# Mutating a minibinder against a nucleotidyl transferase domain protein

Target, a polymerase nucleotidyl transferase domain-containing protein from the TACK group: MKHGKRALEHLGNYREVSKRVKKMVRESWKDAEVYVFGSVVEGRVTAGSDIDILVVADGVTREDAIKMRARVAKDTDAPIELHVASRKEYENWYRRFAGRLEEVP

Starting minibinder, 78 residues: QSGVMYFFVRNVDAPPGEAKFTVRRDNGTVYRVRVFVIPNEDSGTSDVLIVIRNVDEDDEDDREYVRELADDIVESLQ

A model of the two together, with the target as the first chain:
């Protein structure tokens, strides 16, 4: 079924997917840093895998993060898990425990 | 099946939030569901976006089940 192929294609094209997400995020949060981590970066992709994308930006409220996650989900069929963190949360948690973080150019 | 269906409902009486869960049918199909309850700044209501994955879009039974699931989710939020 071509829909199953589409999901696998997005997982294989995670760098292009993440670049599109970064562009969208930067429209709202101009200085945001964006990383990819998790199974796609570590080469452990399965049929149920997500693309874990971390957005580092300060001053983002819970409601703003919900709006951005919804916007991303509406824009692409890619199975994205969008994480939004402050600089402090990034330094104190993600850098230490998320495994390999691949910065999106 | 790896298809995706989207349901968008405006002006729902529900607080902002989000959820992620799976739903298993008796036939063994497992859907992955994301729910976004998005605040309207101009009102006390929200807009709800439901994304359901692993839907066979070419199967009428599958589409109908997922549509009813989405309706049930929206009703449960109110």
């Amino acid at each position: 079924m071509k829909h199953g192929k589409r999901a696998l294609e997005h997982l294989g094209n995670y760098r292009e997917v993440s670049k599109r997400v970064k562009k969208m995020v930067r429209e709202s949060w101009k200085d945001a840093e964006v990383y990819v981590f998790g199974s796609v970066v570590e080469g452990r992709v399965t049929a149920g895998s997500d693309i874990d994308i971390l957005v580092v930006a300060d001053g983002v409220t819970r409601e703003d993060a919900i709006k951005m996650r919804a916007r991303v989900a509406k824009d692409t069929d890619a199975p994205i898990e969008l994480h939004v963190a402050s600089r402090k949360e990034y330094e104190n948690w993600y850098r230490r425990f998320a495994g390999r973080l691949e910065e999106v150019p | 099946q790896s298809g995706v269906m989207y349901f968008f409902v405006r002006n729902v009486d529900a607080p902002p939030g989000e959820a992620k869960f799976t739903v298993r049918r008796d036939n063994g199909t497992v859907y992955r569901v994301r729910v976004f309850v998005i605040p309207n700044e101009d009102s006390g209501t929200s807009d709800v976006l439901i994304v359901i994955r692993n839907v066979d879009e070419d199967d009428e039974d599958d589409r109908e089940y997922v549509r009813e699931l989405a309706d049930d989710i929206v009703e449960s939020l109110q």

The starting binder laid its β-strands against a target helix bearing E63, K67, R69, A70 and A73. It also reached the following target loop at D77, A78 and P79, along with D50, E81 and the N-terminal H3. All structures and changes in binding were computed, not measured. Each trial mutated the incumbent, the best binder so far, and was judged against it.

## Trial 1: E18→Y/L49→Q

The mutant E18→Y/L49→Q was classified as affinity-reducing in the prediction. Binder E18, on strand 2, had formed a salt bridge with target R69, and L49, on strand 4, had packed against target A70. The variant could not be placed reliably. Either the lost charge or the new polar group beside alanine may have been responsible.

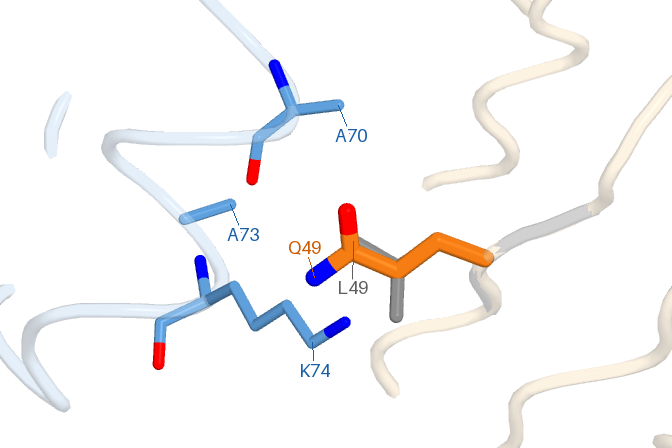
L49→Q overlaid on the earlier pose near target A70, A73 and K74, with the old side chain gray, the new one orange and target residues blue. Only one of the repeated predictions is pictured each time, with dashes for its possible hydrogen bonds; only those that persist from model to model count as bonds in the text.

## Trial 2: F36→K

F36→K yielded a binder predicted to grip the target less firmly than the incumbent. The strand 3 phenylalanine had rested on target R69, A70 and A73. No dependable pose emerged with lysine, which probably covered the alanines poorly and brought positive charge close to the arginine.

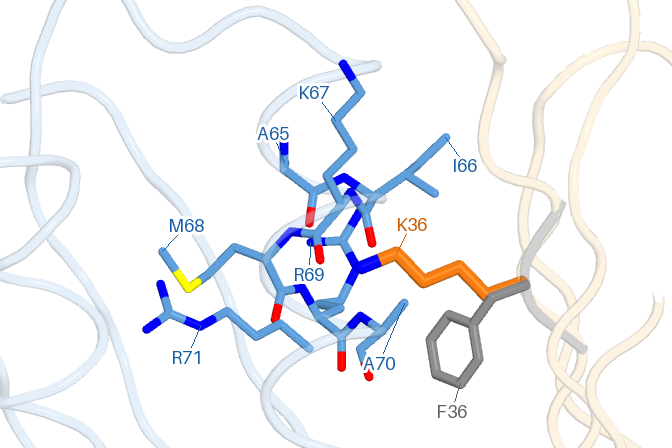
F36→K overlaid on the earlier pose, beside target residues A65 through R71.

## Trial 3: P16→K

Predicted engagement of the target by the P16→K variant waned. The loop proline had packed against target E63. Lysine might have paired with that glutamate, but the model settled on no clear arrangement, suggesting that a nearby opposite charge was not enough.

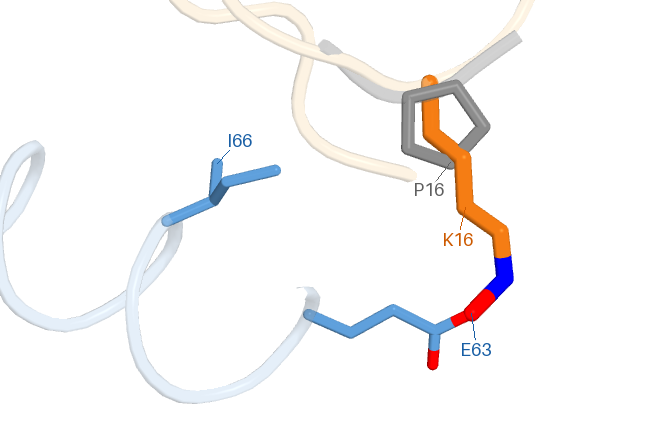
P16→K with target E63 and I66.

## Trial 4: V12→I/E57→R

The prediction classed V12→I/E57→R as affinity-enhancing, and it became the incumbent. Position 12, on strand 1, made no lasting target contact with either side chain. In a binder loop, E57 had packed against and hydrogen-bonded to target H3, whereas arginine found no steady partner. Binder S2 also stopped packing on H3. These contact losses did not explain the gain.

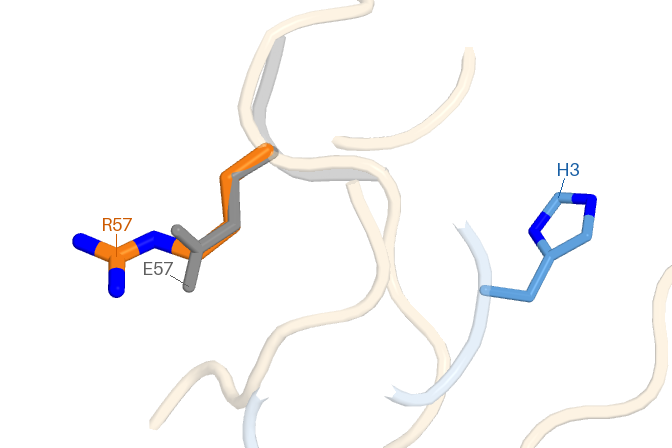
E57→R with target H3.

## Trial 5: L49→T/R53→K

L49→T/R53→K gave a binder expected to hold the target far less firmly. On strand 4, L49 had covered target A70, while R53 had hydrogen-bonded to the backbone of target D77 and A78 and leaned on P79. The variant's pose was uncertain. Both replacements shortened the strand's reach, but their effects could not be separated here.

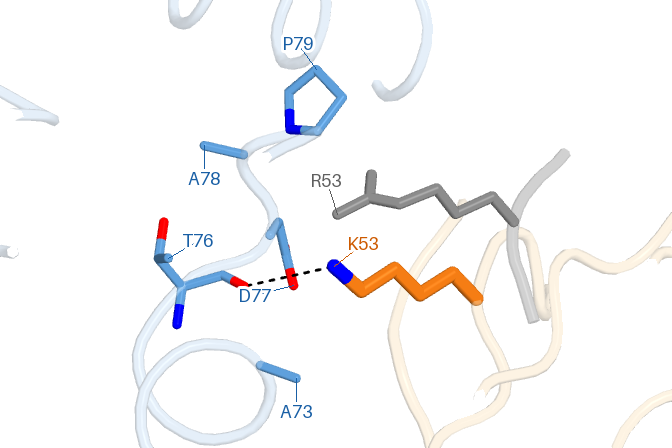
R53→K with target A73, T76, D77, A78 and P79.

## Trial 6: E18→D

With E18→D, modelled engagement weakened. Glutamate had both packed against target R69 and paired with its charge. Aspartate kept the charge but was one methylene shorter, and no reliable complex was obtained. Reach may have mattered in this version of the binder.

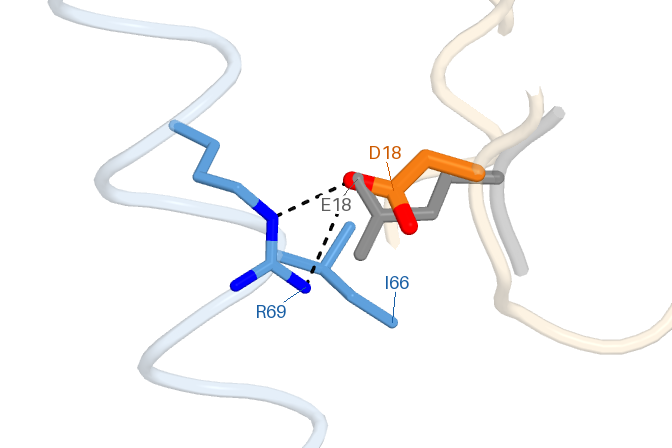
E18→D with target I66 and R69.

## Trial 7: Y6→K

Y6→K was predicted to be strongly affinity-enhancing and was carried forward. The strand 1 tyrosine had hydrogen-bonded to target D77 and the backbone of T76. Lysine kept the T76 bond, added one to the backbone of target A73, and formed a salt bridge with D77. Binder L49 also gained packing against target K74.

Carbonyl oxygens at the C-terminal end of a helix lack their usual hydrogen-bond partners. An ammonium group probably suited this spot because it could satisfy them while pairing with the neighboring aspartate.

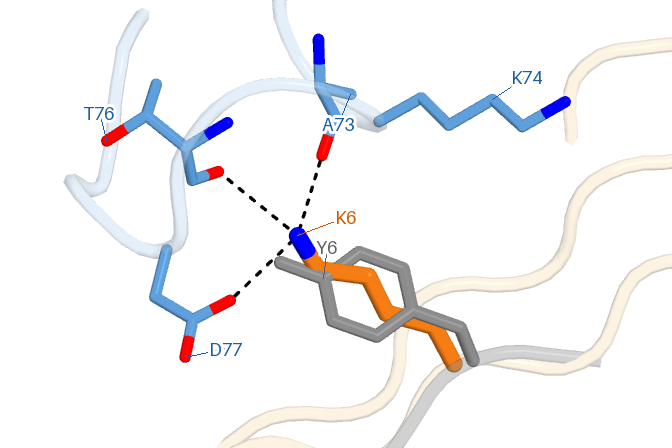
Y6→K with target A73, K74, T76 and D77.

## Trial 8: K20→R/R34→G/F36→E/V37→A

K20→R/R34→G/F36→E/V37→A produced a binder with a much looser predicted grip. Binder K20, on strand 2, had formed salt bridges with target D50 and E81. On strand 3, R34 had also paired with E81, F36 had covered target R69, A70 and A73, and V37 had grazed I66. No credible pose remained. Losing an ion pair while replacing a ring with a carboxylate was plausibly costly, though no mutation could be singled out.

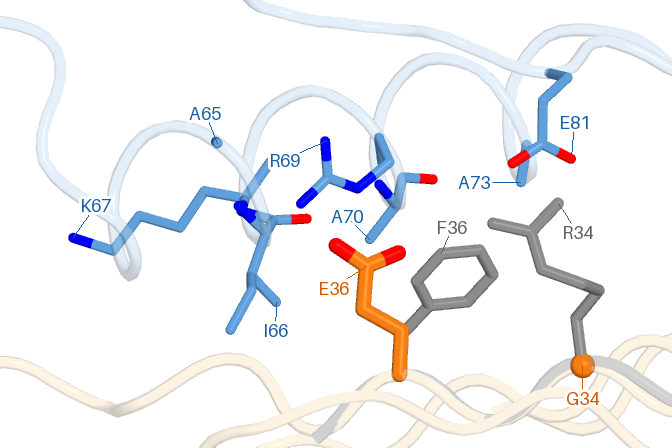
F36→E and R34→G overlaid on the earlier pose, near target I66, R69, A70, A73 and E81.

## Trial 9: R53→K

Computed engagement by the R53→K variant fell sharply. Arginine had bonded to the backbone of target D77 and A78 and packed against P79, but lysine only brushed these residues. Binder K6 also lost its bond to the backbone of target T76. Since the charge was unchanged, the site seemed to depend on arginine's length and its flat, hydrogen-bonding guanidinium group.

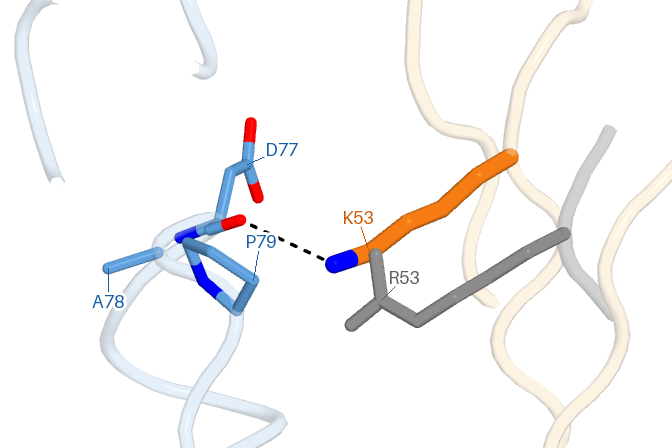
R53→K with target D77, A78 and P79.

## Trial 10: R53→E

R53→E was classed as affinity-reducing in the model. Glutamate kept none of arginine's contacts with the target loop. Elsewhere, binder R32 gained a salt bridge with target D50, while binder R34 left target E81 and R69 and bonded to the backbone of I80. This rearrangement may have partly compensated, which would explain why reversing the charge cost less than substituting lysine.

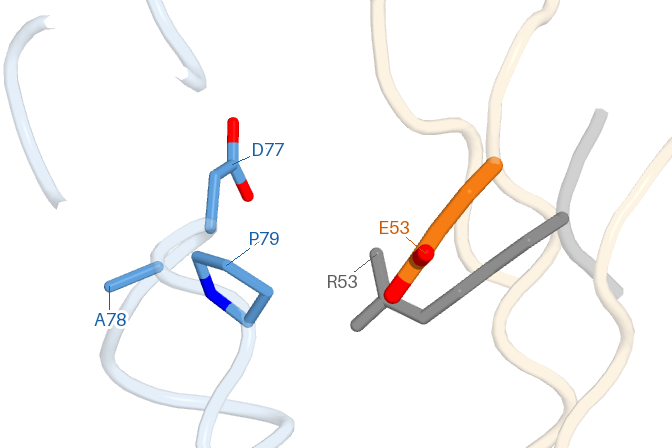
R53→E with target D77, A78 and P79.

## Trial 11: K6→T/K20→N/P39→W/E41→R

K6→T/K20→N/P39→W/E41→R yielded a binder predicted to grip far less firmly. It removed the lysines that paired with target D77, D50 and E81. It also put a bulky ring in place of strand 3's P39, which had packed against target E63 and K67, and reversed a loop charge that had only skimmed K67. The binder could not be positioned with confidence. The missing salt bridges were a likely but untested cause.

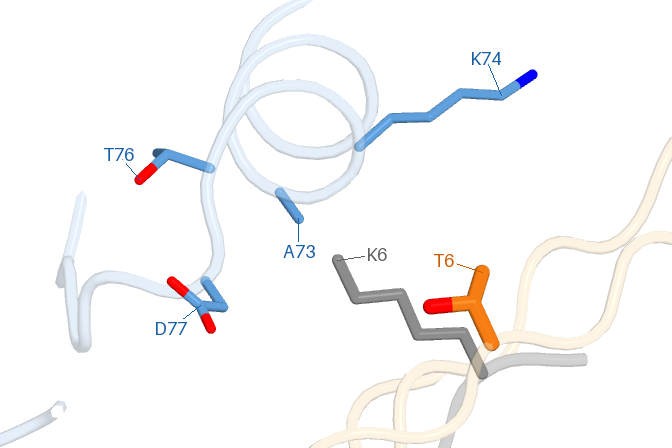
K6→T with target A73, K74, T76 and D77.

## Trial 12: P16→L

Predicted engagement intensified with P16→L, which became the incumbent. Leucine retained proline's packing against target E63 and extended it to I66, which binder I38 now contacted too. Binder E18 stopped packing on target R69, and P39 withdrew from E63 and K67. Given the earlier result with lysine, this loop position appeared to favor a nonpolar group able to cover I66.

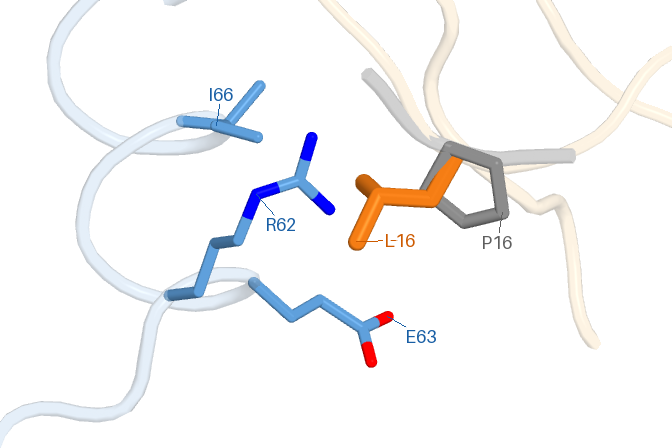
P16→L with target R62, E63 and I66.

## Trial 13: E18→D/E41→K/S43→T/R57→L

The mutant E18→D/E41→K/S43→T/R57→L was predicted to be affinity-enhancing, and all four mutations were kept. Like the glutamate before it, D18 packed against target I66 and formed a salt bridge with R69. Loop positions 41, 43 and 57 had no stable target contacts before or after, so the contacts left the improvement unexplained. E18→D had been unfavorable alone in trial 6. Its effect may have depended on the surrounding sequence, or the other mutations may have outweighed it.

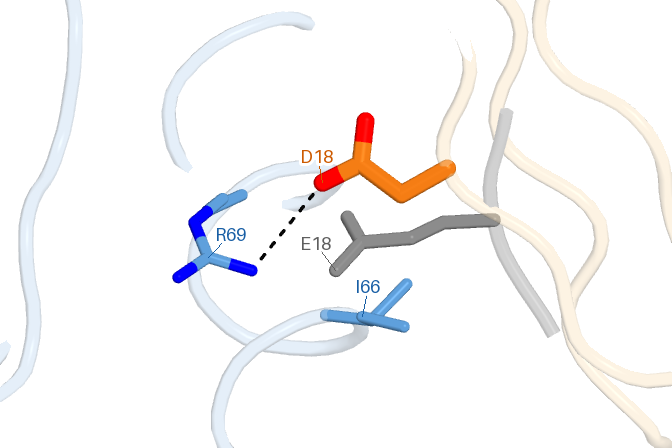
E18→D with target I66 and R69.

## Trial 14: K6→M/L49→M

K6→M/L49→M left the binder with a far weaker computed hold. Binder K6 had bonded to the backbone of target A73, K74 and T76 and paired with D77, while L49 had packed against A70, A73 and K74. No trustworthy pose was found. Methionine resembles lysine in length but lacks its charge and hydrogen-bond donors, a plausible cause, although the change at 49 may have contributed.

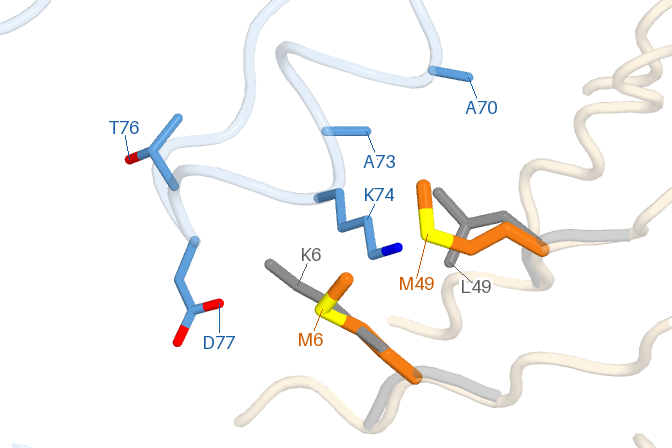
K6→M and L49→M overlaid on the earlier pose, with target A70, A73, K74, T76 and D77.

## Trial 15: L16→I/I38→G/L49→Q/R53→A

Engagement by the L16→I/I38→G/L49→Q/R53→A variant was predicted to drop steeply. Binder L16, I38 and L49 had together covered the target helix from E63 to K74, with I38 against I66, K67 and A70. R53 had held the loop beyond. The complex was left without a well-defined pose, probably because nonpolar packing and backbone hydrogen bonds were stripped away together.

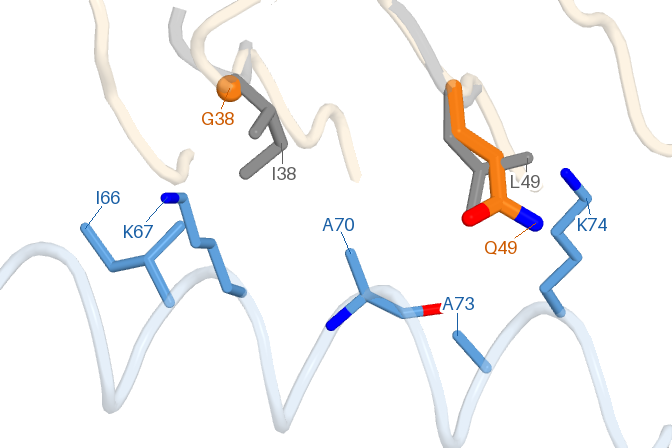
L49→Q and I38→G overlaid on the earlier pose, with target I66, K67, A70, A73 and K74.

## Trial 16: F8→D

F8→D was classified as roughly affinity-neutral in the prediction and was not adopted. The strand 1 phenylalanine had made only glancing contact with target K74, whereas aspartate formed a salt bridge with it. The new pair may merely have repaid the cost of displacing water from the charges.

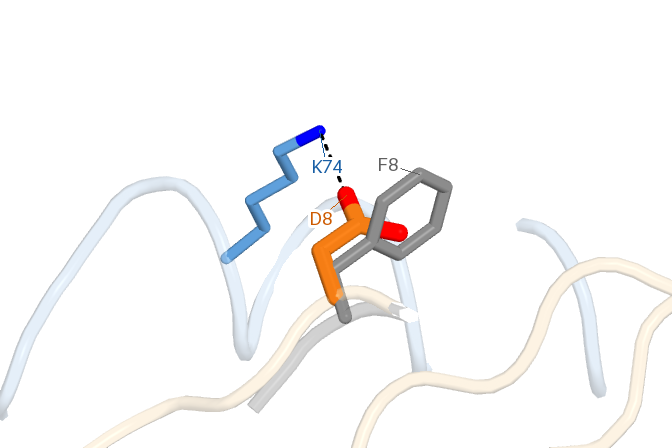
F8→D with target K74.

## Trial 17: Q1→H/R34→Q

Q1→H/R34→Q yielded a binder expected to grip less firmly, so the incumbent stayed. The terminal Q1 had brushed target M1, K2 and R6, while histidine made no steady contact. Binder S2 gained packing on target H3 and G4 and a bond to the H3 backbone. Glutamine at 34 removed a like-charge approach to target R69, but lost the E81 salt bridge and merely grazed I80. That lost pair was the likelier cause, though it was not isolated.

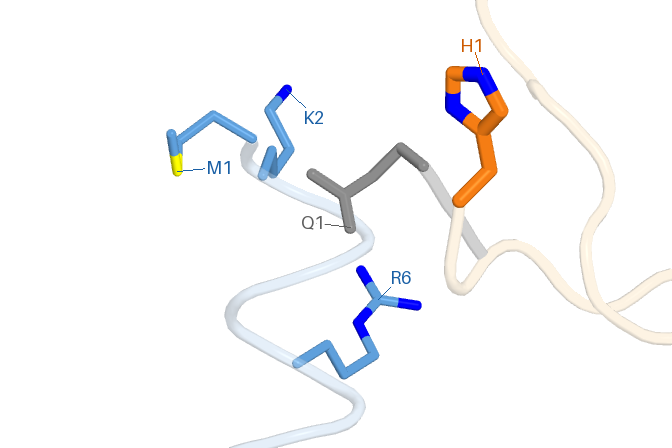
Q1→H with target M1, K2 and R6.

## The resulting design

The best design came from trial 13: QSGVMKFFVRNIDAPLGDAKFTVRRDNGTVYRVRVFVIPNKDTGTSDVLIVIRNVDLDDEDDREYVRELADDIVESLQ

It carried Y6→K/V12→I/P16→L/E18→D/E41→K/S43→T/E57→L. It was predicted to bind far better than the starting binder, and its interface was modelled with confidence.

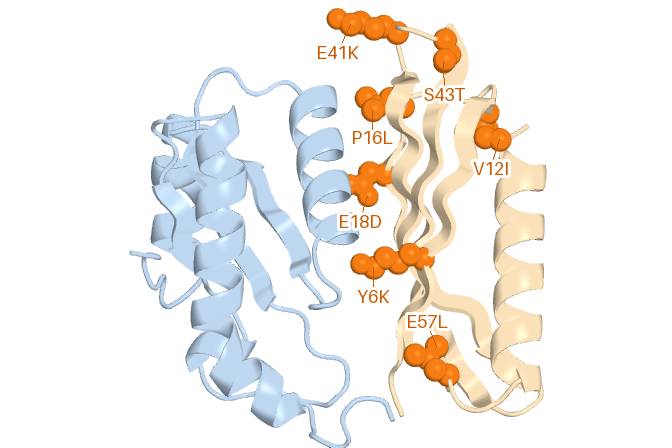
The final complex, with the target pale blue, the binder pale orange and side chains that differ from the start as orange spheres.

## What the target wants from a binder

The predictions favored nonpolar coverage of the target helix. Binder L16, F36, I38 and L49 provided it across target I66, A70, A73 and their neighbors. At the helix end and the following loop, they favored lysine at binder position 6, for backbone carbonyls and target D77, and specifically arginine at 53, for the backbone of D77 and A78 and the ring of P79.

Complementary charges surrounded this core. Binder K20 paired with target D50 and E81, R34 with E81, and an acidic residue at 18 with R69. Binder V4 against target D77 and binder D58 opposite target K2 completed the interface, though neither was mutated.

The predictions argued against lysine at 16 or 36 and against lysine or glutamate at 53. Variants that replaced L49 or removed the positive charge at 6, 20 or 34 also fared worse, though always with other mutations present. An extra salt bridge at position 8 brought no clear predicted benefit.